# Fitting a Nanobody to a Methionine-Rich Surface of PhnB

Methionine offers a binding partner a flexible, largely nonpolar surface with little to fix its orientation. The site studied here set several methionines among aromatic and histidine side chains, on strands and a helix bordered by loops bearing both charges. The chemical problem was to cover the nonpolar patches while accommodating their polar surroundings.

The target was an actinomycete PhnB protein, annotated as a putative DNA-binding 3-demethylubiquinone-9 3-methyltransferase domain protein. All structures were computed, and changes in binding reflect a model's assessment of each interface, not measurements.

Target sequence: MRARRRVPPGAAGRHRPAPPPEEARMSVRLNPYLHFESTGREALEFYRSVLGGELQIMTFGDMGAEGPVPPPEGVMHGYLETPDGFVLMASDGEPGREAGAPTGISVSLSGDDPGKLGGWFTALAEGGTIDVPFEKQMWGDLFGQVTDRFGVRWLGNAADPQA

Starting nanobody: QVQLQESGGGLVQPGGSLRLSCSASGSGFIILAIGWYRQALGKQRELVANIVFNYFKIYIDSVKGRFTISRDNAKNMVYLQMNSLKPEDTAVYFCNAFAMSAPRLSDLYAYWGQGTQVTVSS

Numbering is sequential along each chain, without an antibody numbering scheme. Every mutant was made from, and compared with, the incumbent, the best nanobody up to that point.

## I58T, F98E and S106K

Combining I58T in CDR2 with F98E and S106K in CDR3 lowered predicted affinity. Ile58 had rested against the target's Met63, Gly64, Ala65 and Pro70, Phe98 against its Val7 and Met63, and Ser106 against its Tyr79. The mutant could not be placed reliably. Lost nonpolar contact was a plausible cause, but no single mutation could be blamed.

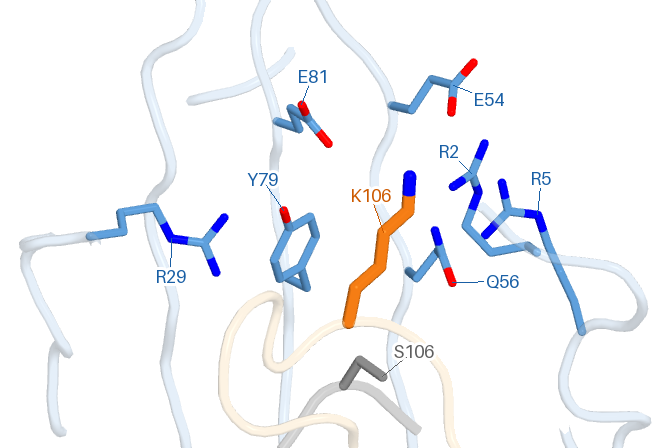
S106K near target Gln56, Tyr79 and Glu81, with the old side chain gray, the new one orange and target residues blue. Each close-up shows one of several predicted models, with close polar atoms joined by dashes; the text goes by what most predictions agree on, which may be fewer bonds.

## A102V

A102V, in CDR3, left the ranking essentially unchanged. Neither alanine nor valine kept steady contact with the target, although the pose shifted. The starting nanobody remained the incumbent.

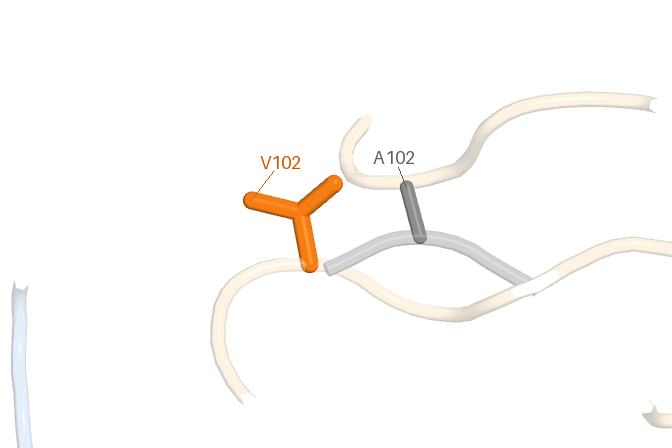
A102V, with no target residue close enough to draw.

## I58D

The I58D mutant underperformed in silico and yielded no dependable pose. Aspartate probably suited the target patch from Met63 to Pro70 poorly, since a carboxylate is costly to bury and the target's Glu66 lay nearby.

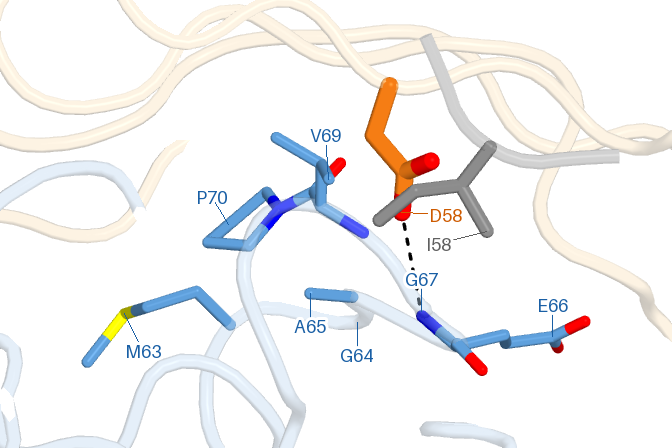
I58D beside target Met63, Ala65, Glu66 and Pro70.

## L105P

L105P, in CDR3, ranked level with the incumbent and was not retained. Leucine had only grazed the target's His77, Tyr79 and Met89, whereas proline settled against its Arg29, Tyr79 and Met89. The shifted pose separated binder Phe53 from target Phe60, perhaps offsetting any gain.

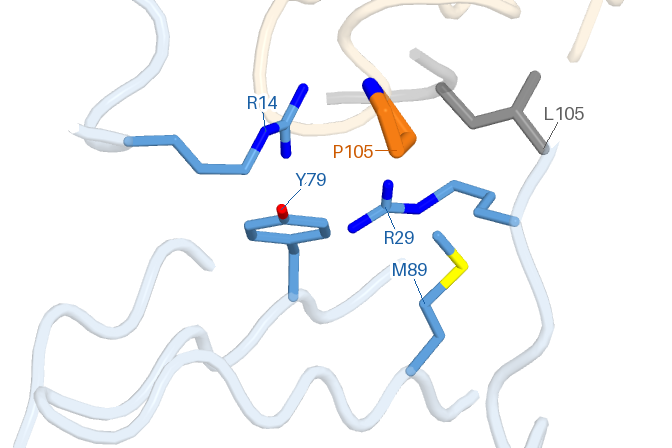
L105P near target Arg29, Tyr79 and Met89, with the old binder superimposed on the new pose.

## A110F

The calculation was indifferent to A110F, in CDR3, and it was set aside. Alanine had brushed the target's Val7, but the mutant's pose was too uncertain to show what the ring did.

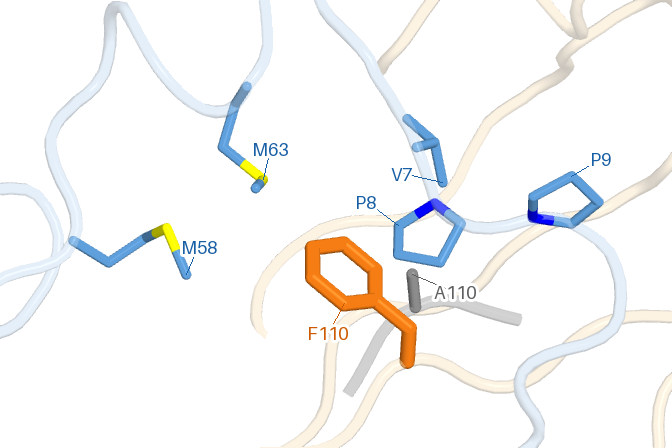
A110F near target Val7, Met58 and Met63.

## Y55G

Y55G, in CDR2, ranked about the same and was not adopted. Tyrosine had skimmed the target's Gly93 and Glu94, and glycine made no lasting contact. As the pose shifted, CDR3 gained backbone hydrogen bonds to target Tyr79 and Gln56, while CDR2 loosened from target Phe60 and Met63. The ring appeared dispensable.

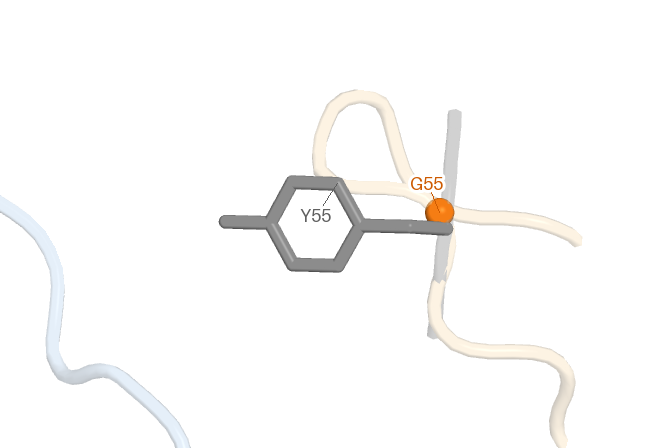
Y55G, with the old binder superimposed on the new pose and no target residue close enough to draw.

## P103R

With P103R, in CDR3, predicted affinity rose sharply, and the mutant became the incumbent. Proline had scarcely reached the target's Met26 and Ser27. In a shifted pose, arginine lay against Met26, although binder Leu32 left target Met76. Arginine's hydrocarbon stem could suit methionine, and removing proline may also have freed the loop.

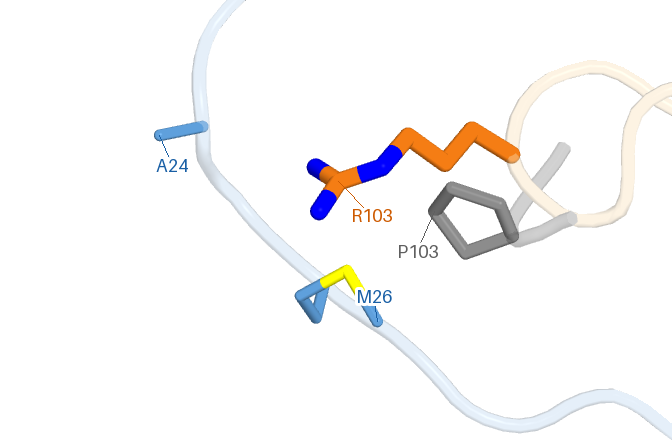
P103R beside target Ala24 and Met26, with the old binder superimposed on the new pose.

## V52T

V52T, in CDR2, outperformed the incumbent in silico and replaced it. Valine had touched the target's Met63 and Met76, yet threonine, similar in shape but polar, held no steady contact. Any benefit seemed indirect: the pose moved, bringing binder Ala33 onto target Met76 and binder Leu105 onto target Tyr79, while a salt bridge from binder Asp107 to target Arg16 broke.

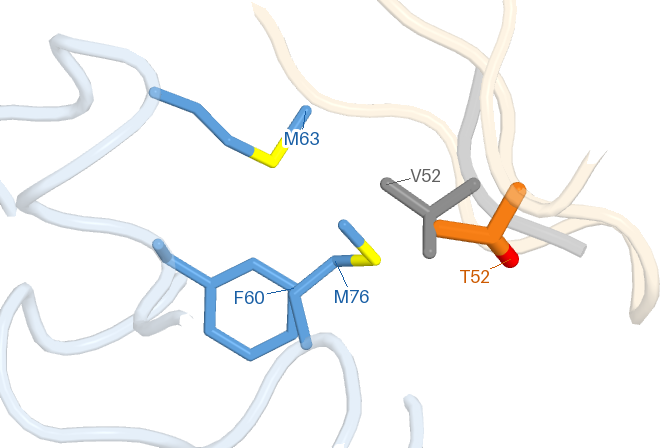
V52T near target Phe60, Met63 and Met76.

## L32S

The calculation disfavored L32S, in CDR1. Leucine had leaned on the target's His77, whereas serine made only glancing contact with it and Met76. Binder Met100 and Arg103 also lost their respective target partners, Met89 and Met26. Leucine's nonpolar bulk may therefore have helped seat CDR3.

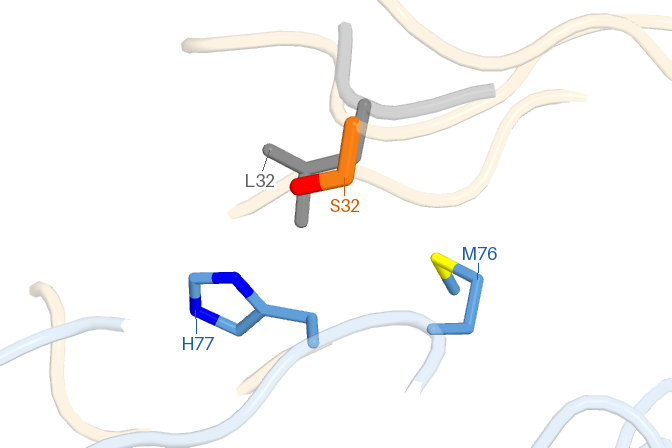
L32S beside target Met76 and His77.

## F56I, A102V and L105P

Together, F56I in CDR2 and A102V and L105P in CDR3 ranked higher, and all three were carried forward. Ile56 kept phenylalanine's contacts with the target's Phe60, Pro70 and Gly93 but released its Glu94. Unlike the alanine it replaced, Val102 met target Met26 and formed a backbone hydrogen bond to target Arg29. Pro105 retained target Arg29 and Tyr79 but left Met89, and the pose shifted.

A102V and L105P had each been neutral in the starting nanobody, but the background now differed and F56I was never tested alone. Credit could not be apportioned.

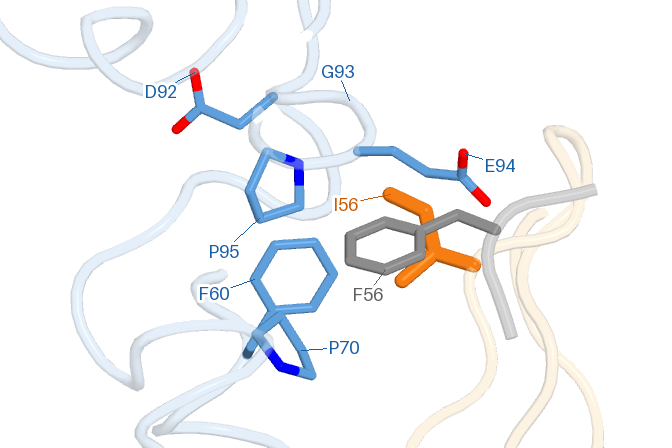
F56I among target Phe60, Pro70, Gly93 and Glu94.

## S106R

S106R, in CDR3, made no appreciable difference to predicted affinity and was dropped. Arginine preserved serine's contact with the target's Tyr79 and, in a shifted pose, added a salt bridge to its Glu81. The ion pair may have only repaid the cost of displacing water.

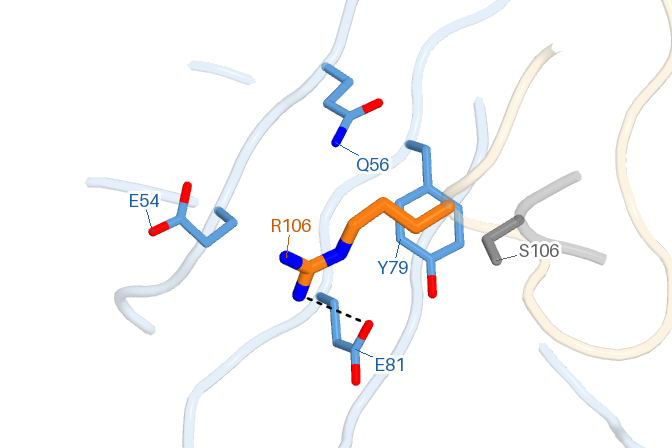
S106R near target Tyr79 and Glu81.

## F98Y

F98Y tied with the incumbent, which stayed in place. Both rings lay against the target's Met58 and Met63. This was consistent with aromatic faces suiting methionine, and with the hydroxyl adding little.

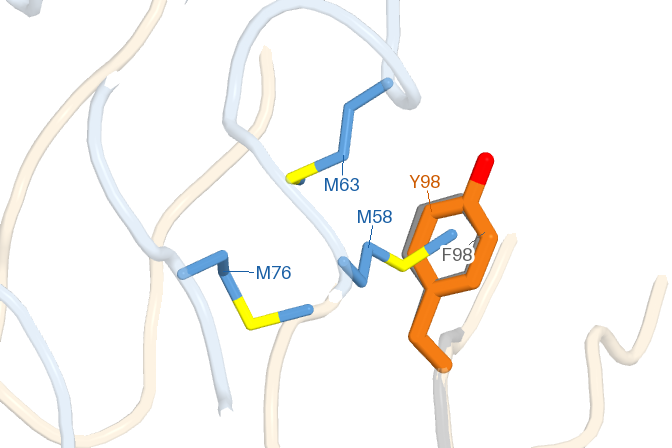
F98Y beside target Met58, Met63 and Met76.

## L32F, T52S and F98I

The mutant bearing L32F, T52S and F98I ranked far worse. Phe32 kept leucine's target partners, Met76 and His77. Threonine at 52 had lightly touched target Phe60 and Met76, and serine reached only the latter. Ile98 held target Met58 but lost Met63, and the pose moved. Losing the ring at 98 may have mattered, but the three effects were inseparable.

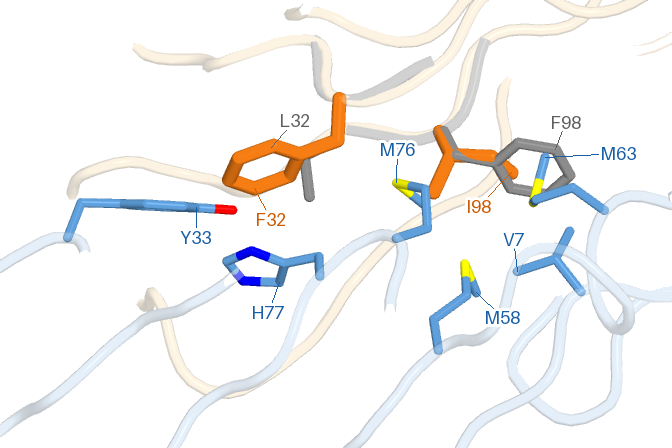
F98I and L32F near target Met58, Met63, Met76 and His77, with the old binder superimposed on the new pose.

## I56W, M100F and P105F

Predicted affinity fell when I56W in CDR2 was combined with M100F and P105F in CDR3. Trp56 extended isoleucine's contacts to the target's Asp92, Glu94 and Pro95, Phe100 kept methionine's contact with target Met89, and Phe105 reached Met89 too. However, binder Val102 lost target Met26 and its hydrogen bond to Arg29, while binder Leu32 left target Met76. The added bulk may collectively have pushed the nanobody into a poorer pose.

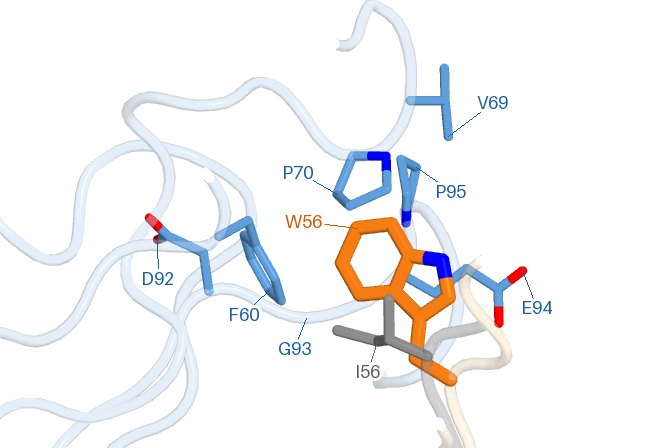
I56W among target Phe60, Pro70, Asp92, Glu94 and Pro95.

## R103K

R103K was neither favored nor disfavored by the calculation, so arginine stayed. In the incumbent, Arg103 touched the target's Met26 and hydrogen-bonded to its Ala24 backbone. Lysine kept Met26 and, in a shifted pose, formed a backbone hydrogen bond to target Arg29 instead. Either long, basic side chain apparently sufficed.

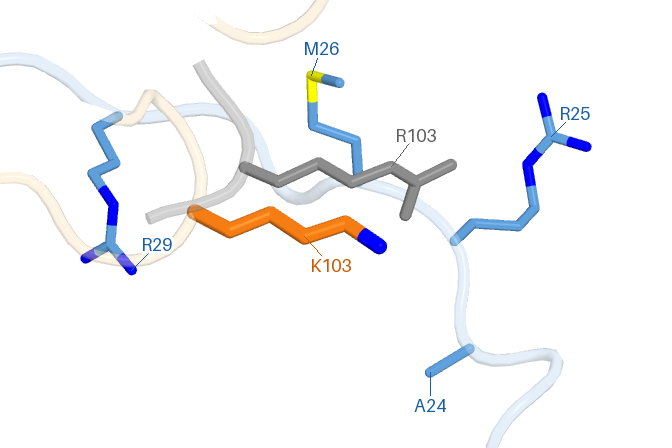
R103K near target Ala24, Met26 and Arg29.

## N54Q

For N54Q, in CDR2, predicted affinity held steady, and the incumbent stood. Asparagine had hardly touched the target's His35, Ser91 and Asp92, while the longer glutamine hydrogen-bonded to His35 and Ser91. Binder Val102 meanwhile lost target Met26 and Arg29, possibly cancelling the benefit.

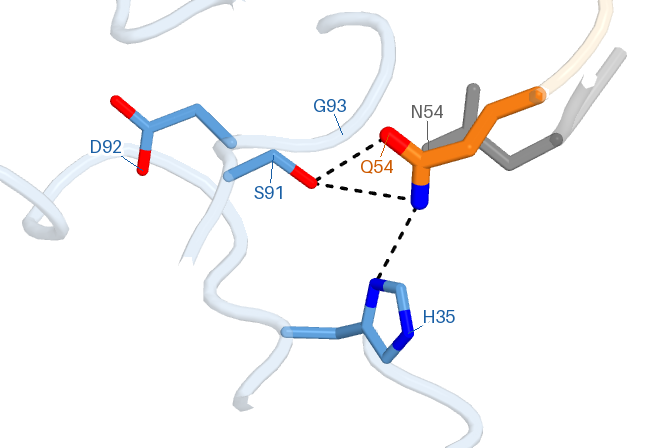
N54Q near target His35, Ser91 and Asp92.

## R104V

R104V, in CDR3, ranked no better or worse and was not kept. Neither side chain engaged the target persistently. Binder Leu32 and Val102 slipped from target Met76 and Met26, respectively, without evident penalty.

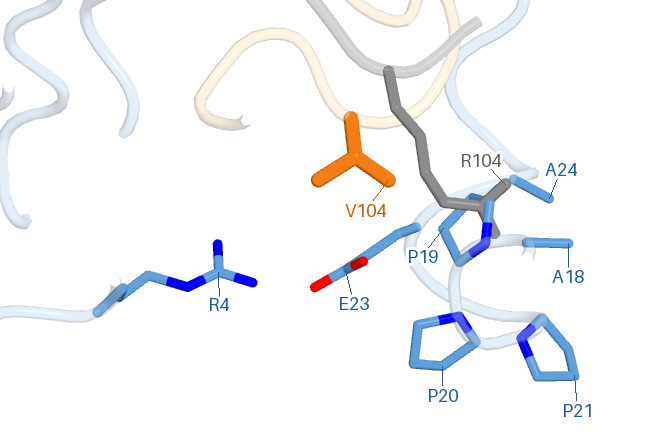
R104V near target Arg4, Pro21, Glu23 and Ala24.

## What the target asks of a binder

The best design carried V52T, F56I, A102V, P103R and L105P. It ranked far above the starting nanobody, with a confidently predicted interface.

Final nanobody: QVQLQESGGGLVQPGGSLRLSCSASGSGFIILAIGWYRQALGKQRELVANITFNYIKIYIDSVKGRFTISRDNAKNMVYLQMNSLKPEDTAVYFCNAFAMSVRRPSDLYAYWGQGTQVTVSS

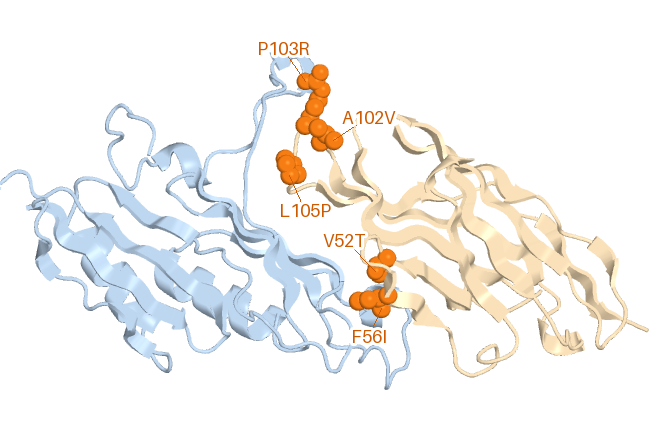
The final complex, with the target pale blue, the binder pale orange and side chains differing from the start as orange spheres.

The predictions favored nonpolar side chains across the site: binder Leu32 on target Met76 and His77, Ile56 and Ile58 around target Phe60 and Pro70, and phenylalanine or tyrosine at 98 on target Met58 and Met63. In the final model, binder Phe53 also covered target Tyr33 and His35, and binder Met100 met target Met89.

Beside target Met26, the calculation preferred a long, basic residue at 103 to proline. Binder Val102 and Pro105 continued that contact along target Arg29 and Tyr79, although they were favored only in combination with Ile56. At 52, threonine was preferred to valine despite making little contact.

The predictions argued against aspartate at 58, serine at 32, the combination of Phe32, Ser52 and Ile98, and simultaneous aromatic substitutions at 56, 100 and 105. An added salt bridge at 106 or hydrogen bonds at 54 brought no predicted gain, suggesting that preserving the nonpolar fit should come before adding polar contacts.